How does a small protein grip a surface that mixes oily side chains, exposed backbone and charge? That is the problem posed by this site on glutaredoxin-1 from Babesia. A helix carrying valine, isoleucine, methionine, lysine and two glycines runs through it, with polar loops and an acidic patch alongside. All structures here are computed, and each outcome reflects how a modelled interface scores rather than any measurement.

Target sequence: METAEISAWINDHLAKSKVVVFSRSTCPYCVKASGILMGEAPSDVTIVDLDDNPNRPAIMEYFRETTGAATVPRVFIGGKFYGDCSKTVSTLQSGELRKALQNAGCHLK

Starting minibinder, 75 residues: GRYVVIYARAPRREAERLARRLRRRYRGVEVIPLGDDAFVVVRIRDRRGGRVQRHVYVEPDEFEEYVEEVVRENQ

The binder lays a four-stranded sheet against the target helix. Its Y7, I32, L34, F39, V41 and Y57 cover the target from V31 to G39, while its R43 and H55 form hydrogen bonds with the target's S25 backbone and D49, respectively. Each mutant is made from, and compared with, the best design so far, called the incumbent.

What happens with Y57M, on the binder's fourth strand?

Result: Predicted binding is improved, and this mutant becomes the incumbent. The tyrosine lies against target M38 and G39, whereas the methionine meets G35 and M38. Binder H55 also settles against target D49. Glycine has no side chain and leaves a shallow hollow on a helix, and a flexible methionine may follow that contour more easily than a rigid ring.

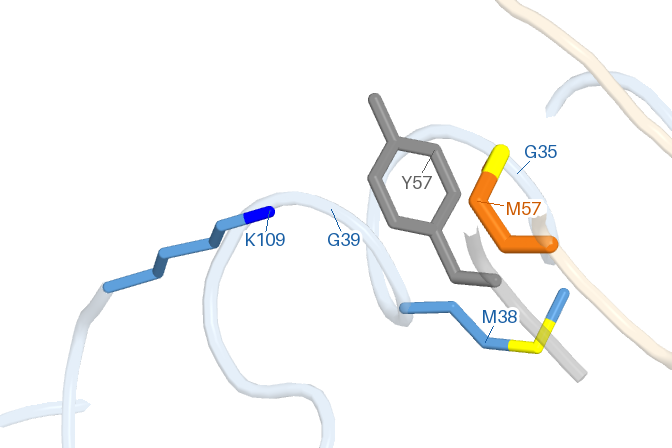
Y57M near target G35, M38 and G39, with the old side chain in gray, the new one in orange and target residues in blue. Here and below, any dashes link polar atoms that lie close in one sampled model; the text follows the consensus of the predictions, so the two can differ.

How does L34F, on the second strand, fare?

Result: It scores far below the incumbent, so leucine stays. Leucine touches both I36 and L92 of the target, but phenylalanine keeps only L92. Binder P33 loses its backbone hydrogen bond to target K32, and binder H55 loses its contact with M38 and its hydrogen bond to D49. Such scattered losses suggest that the ring is too bulky here and displaces the sheet.

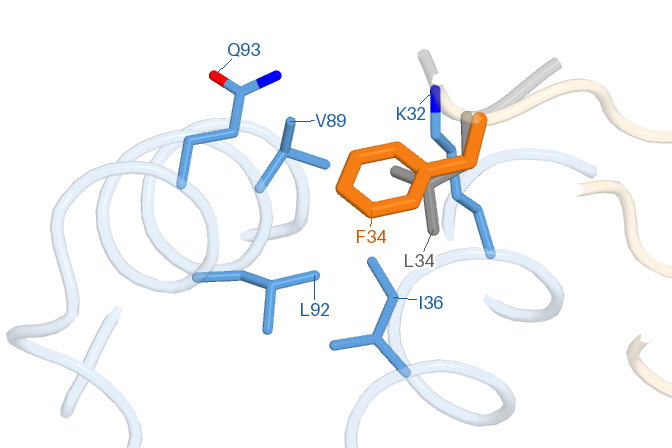
L34F with target K32, I36, V89 and L92.

What does R43N do on the third strand?

Result: The modelled interaction gets much weaker, and arginine is retained. Arginine rests along target S25 and T26 and forms a hydrogen bond with the S25 backbone. Asparagine only grazes S25, and binder H55 parts from target M38. An amide can also donate hydrogen bonds, but this one is probably too short to reach the loop.

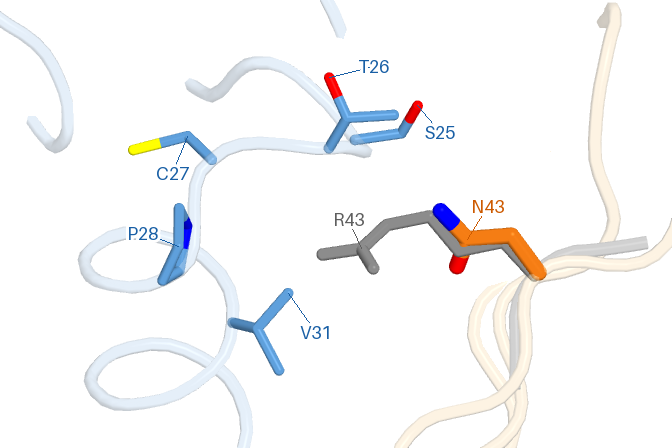
R43N beside target S25, T26, C27 and P28.

How does F39V, also on the third strand, compare?

Result: The calculation favors it, and it joins Y57M in the incumbent. Phenylalanine covers target G35 and I36, while valine meets G35 alone. Elsewhere, binder Y3 gains a backbone hydrogen bond to target S25, and binder R9 gains a hydrogen bond to the backbone of G39. In exchange, binder Y7 and I32 leave target V31, and P33 loses its bond to K32. The smaller side chain may let the sheet seat itself differently against the helix.

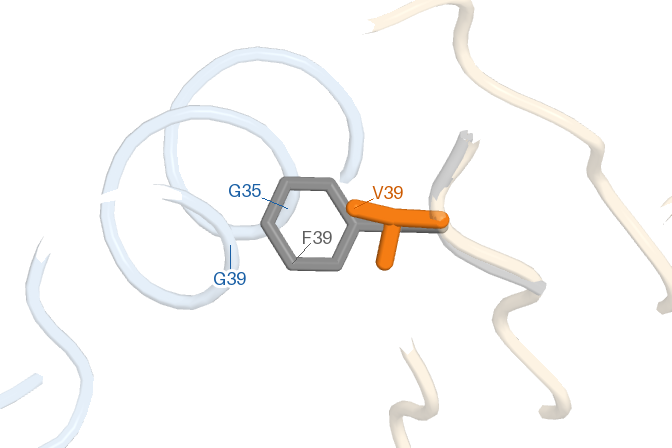
F39V with target G35 and G39, the old binder superimposed on the new pose.

Does G1P, at the binder's N-terminus, make a difference?

Result: Predicted binding is essentially unchanged, so glycine remains. Glycine only brushes target D51, and proline only brushes T26. Binder R54 gains a salt bridge to target D51, without an evident net benefit.

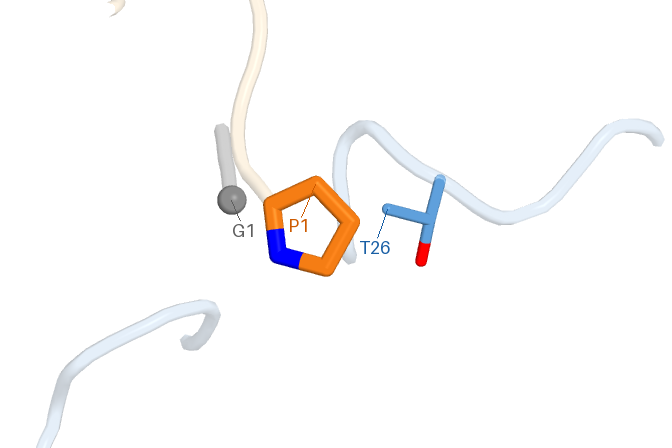
G1P and target T26.

What follows from V5F, on the first strand?

Result: This mutant scores above the incumbent and replaces it. Valine scarcely reaches target S25, whereas phenylalanine lies against both S25 and V31. Binder Y3 gives up its backbone hydrogen bond to S25, and binder Y7 and V41 lose touch with target S34 and V31, respectively. The longer side chain plausibly compensates by filling space between the sheet and the target.

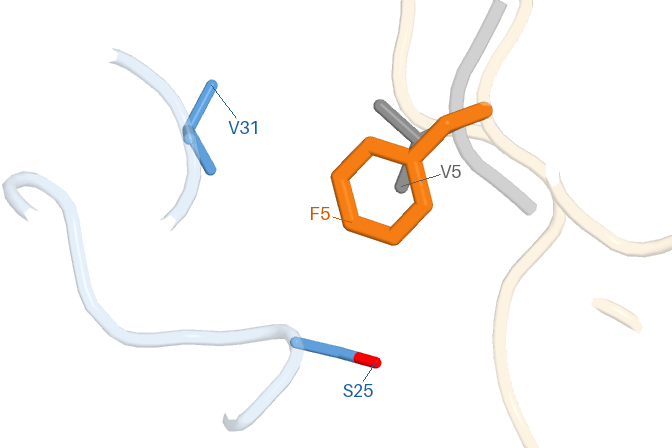
V5F facing target S25 and V31.

What is the effect of I32R, on the second strand?

Result: It is a far poorer predicted binder and is set aside. Isoleucine sits against target K32 and I36. Arginine keeps only K32, bringing two positive charges close together. Binder Y3, F5 and V39 also lose contact with target T26, V31 and G35, respectively. New contacts, from binder R9 to target K109 and from binder Q53 to D49 and D51, do not make up the difference. Charge repulsion and lost nonpolar contact are likely causes.

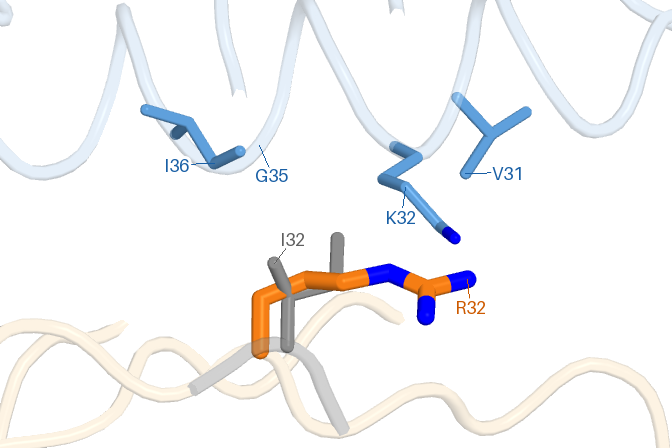
I32R among target V31, K32, G35 and I36.

How does the interface respond to L34I?

Result: The mutant scores about level with the incumbent, which keeps leucine. Both isomers touch target I36, G39 and L92, and only the contact with E40 is lost. Taken with L34F, this suggests that an aliphatic group of this size matters more than where it branches.

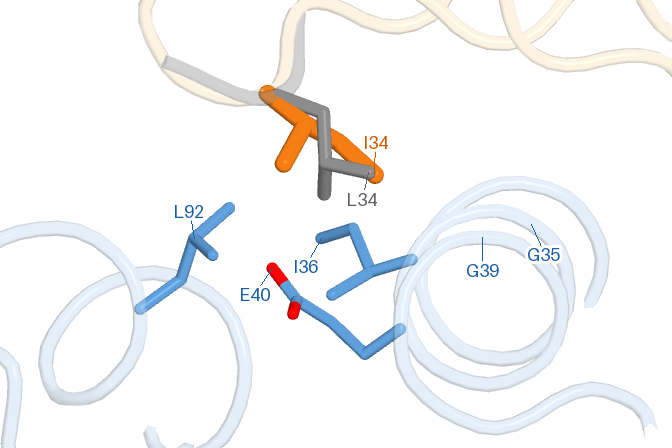
L34I with target I36, G39, E40 and L92.

What happens when Y7F removes a hydroxyl from the first strand?

Result: The modelled interaction stays about as strong, and tyrosine is kept. Either ring covers target G35 and M38, so the hydroxyl appears dispensable. Elsewhere, binder I32 picks up target V31, while binder H55 loses its hold on D49, hydrogen bond included.

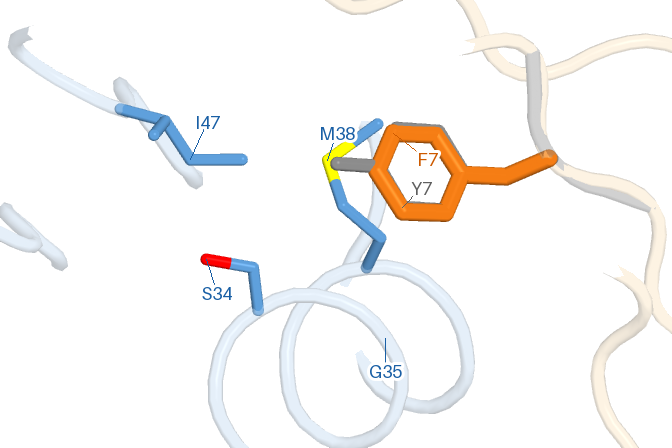
Y7F beside target S34, G35, M38 and I47.

Where does F5K rank?

Result: It scores roughly the same as the incumbent, and phenylalanine stays. Lysine gives up target V31 but remains against S25 and adds a hydrogen bond to its backbone, while binder R43 loses its own bond there. Among other shifts, binder E30 and I32 now touch V31. With a polar loop next to a nonpolar helix residue, this spot seems able to accommodate either kind of side chain.

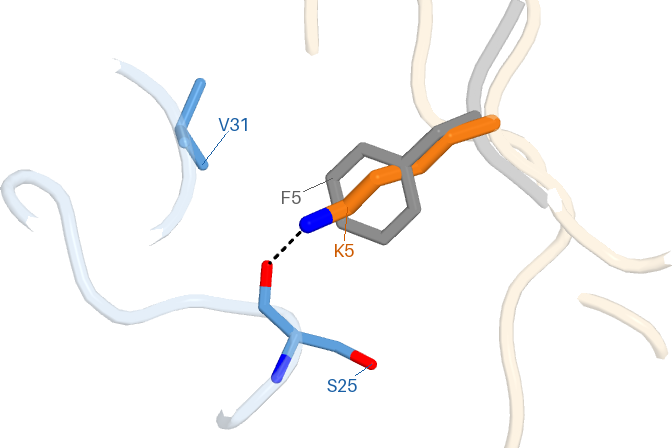
F5K with target S25 and V31.

What does Y3H, early in the first strand, do?

Result: The calculation has no clear preference, so the incumbent stands. Tyrosine contacts target S25 and T26, and the smaller histidine contacts only S25. Binder R43 again loses its hydrogen bond to the S25 backbone, which suggests that the loss of this bond alone does not explain the large cost of R43N.

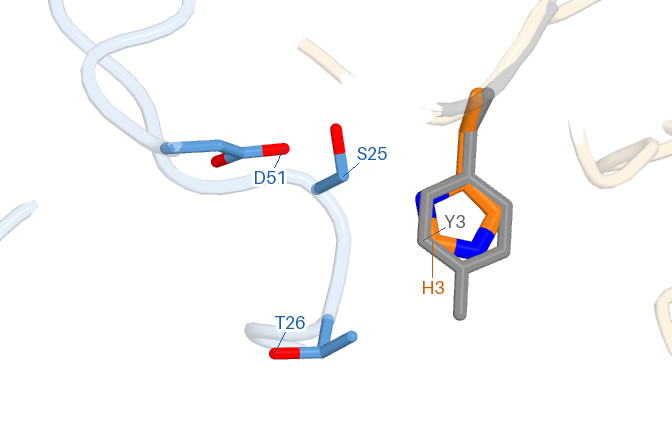
Y3H near target S25, T26 and D51.

How does F5L compare with the incumbent?

Result: Predicted binding is about the same, and the mutation is not carried forward. Leucine keeps target V31 but loses S25, and binder V41 regains contact with V31. Since leucine and lysine both match phenylalanine, the advantage over valine probably comes from reach rather than aromatic character.

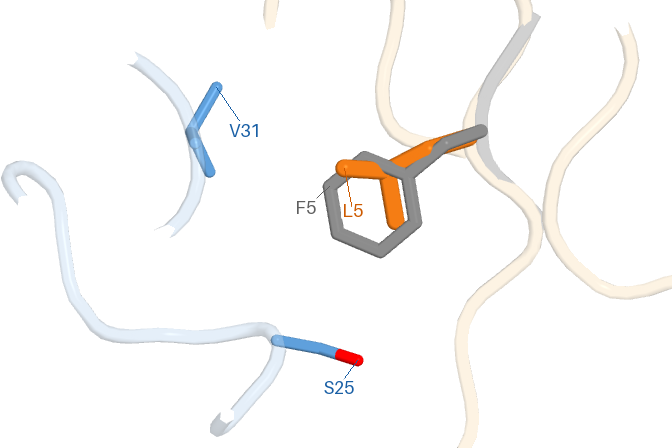
F5L alongside target S25 and V31.

Does V71I, in the binder's second helix, affect the prediction?

Result: The modelled interaction is effectively unchanged, and valine remains. Neither side chain makes a lasting contact with the target, so the extra carbon has no obvious part to play at the interface.

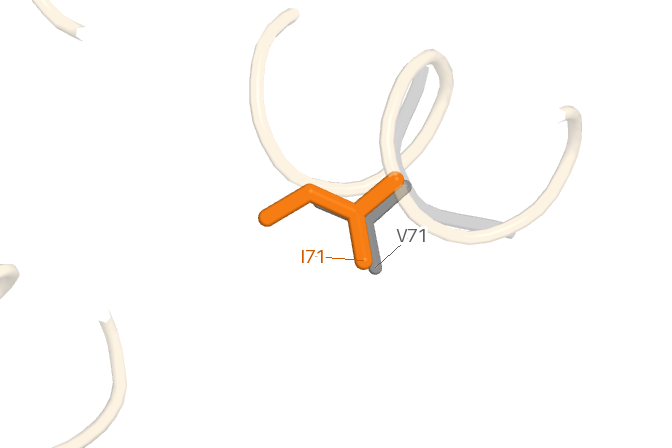
V71I, with no target residue near enough to be drawn.

What comes of H55A, on the fourth strand?

Result: It is a comparable predicted binder, and histidine is retained. Histidine lies against target I47 and D49 and forms a hydrogen bond with D49, whereas alanine touches M38 instead. Binder R51 gains a backbone-to-backbone hydrogen bond with D49 and a contact with target N53, and binder V52 meets target T46. Meanwhile, binder F5, R9 and V39 lose packing against the target helix. The new contacts may offset these losses, so a level outcome need not mean that histidine contributes nothing.

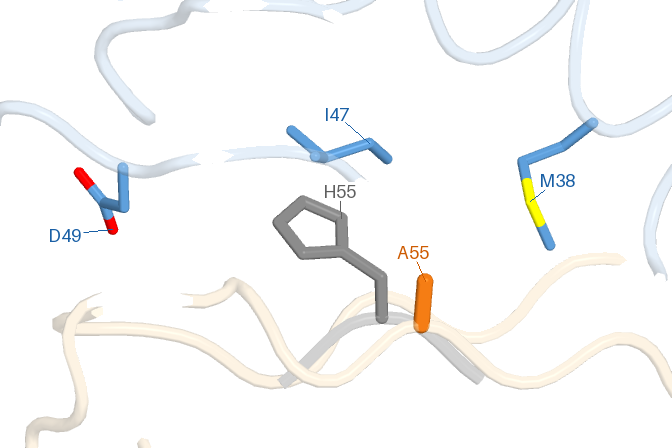
H55A with target M38, I47 and D49.

How does R9K, on the first strand, fare?

Result: It is neither favored nor disfavored by the calculation, and arginine stays. Both side chains touch target G39, form a hydrogen bond with its backbone and sit near the like charge of target R98. Lysine also reaches target K109 and bonds to its backbone, and binder E59 gains a salt bridge with K109. The contacts do not explain why these additions bring no gain.

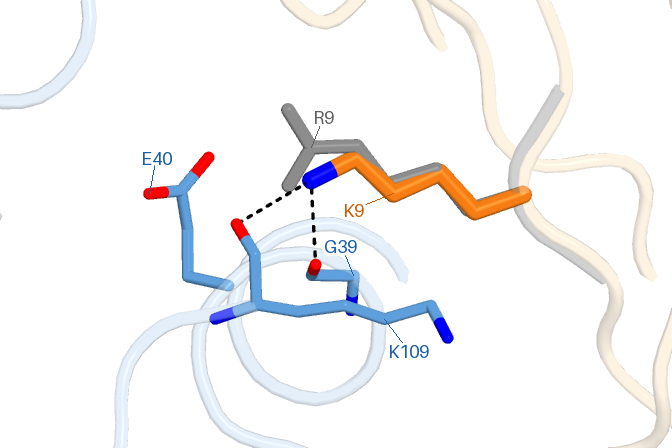
R9K near target G39, E40 and K109.

What does I32L change?

Result: Predicted binding holds about steady, so isoleucine is kept. Leucine stays against target K32 and trades I36 for G35, while binder H55 loses its packing against D49. Unlike arginine, both isomers offer the target's lysine an uncharged hydrocarbon surface, which may be why they are interchangeable.

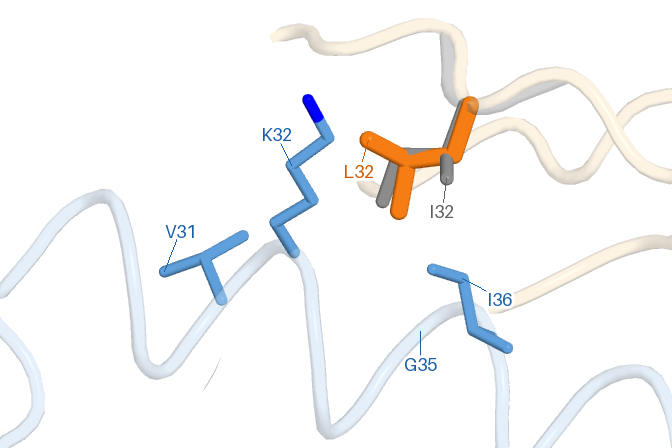
I32L among target V31, K32, G35 and I36.

What happens with R54K, in the loop before the fourth strand?

Result: The mutant scores on a par with the incumbent and is not adopted. Either side chain only skims target D49, and the positive charge is preserved. Binder I32 gains a contact with target G35 and binder H55 eases away from D49, with no apparent net effect.

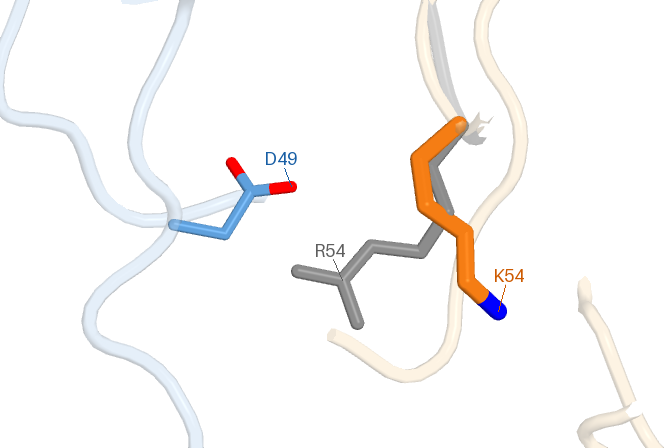
R54K and target D49.

The best design overall carries V5F+F39V+Y57M. It scores far above the starting design, and its interface is predicted with confidence.

Final sequence: GRYVFIYARAPRREAERLARRLRRRYRGVEVIPLGDDAVVVVRIRDRRGGRVQRHVMVEPDEFEEYVEEVVRENQ

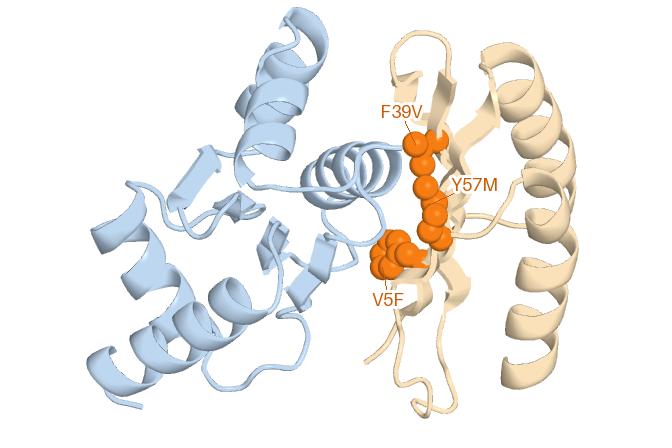
The final complex, with the target in pale blue, the binder in pale orange and the side chains that differ from the start as orange spheres.

For this target, the predictions favor a sheet whose nonpolar side chains are sized to fit the helix around G35 and G39. On the binder, that means valine rather than phenylalanine at position 39, over target G35, and methionine rather than tyrosine at 57, which ends up against target M38 and P42. The ring at binder position 7 covers target G35 and M38 with or without a hydroxyl. Binder positions 32 and 34 each take leucine or isoleucine, the former beside target K32 and the latter against I36 and L92.

Toward the target's S25 loop, the predictions favor reach: arginine at binder position 43, and something longer than valine at 5, where phenylalanine, leucine and lysine do about equally well. Binder positions 1, 3, 9, 54, 55 and 71 each tolerate the one substitution tried, and added hydrogen bonds or salt bridges at the rim do not by themselves ensure better predicted binding. The calculations most clearly disfavor a bulky ring at binder position 34, a positively charged arginine at 32 next to target K32, and a short amide in place of the arginine at 43.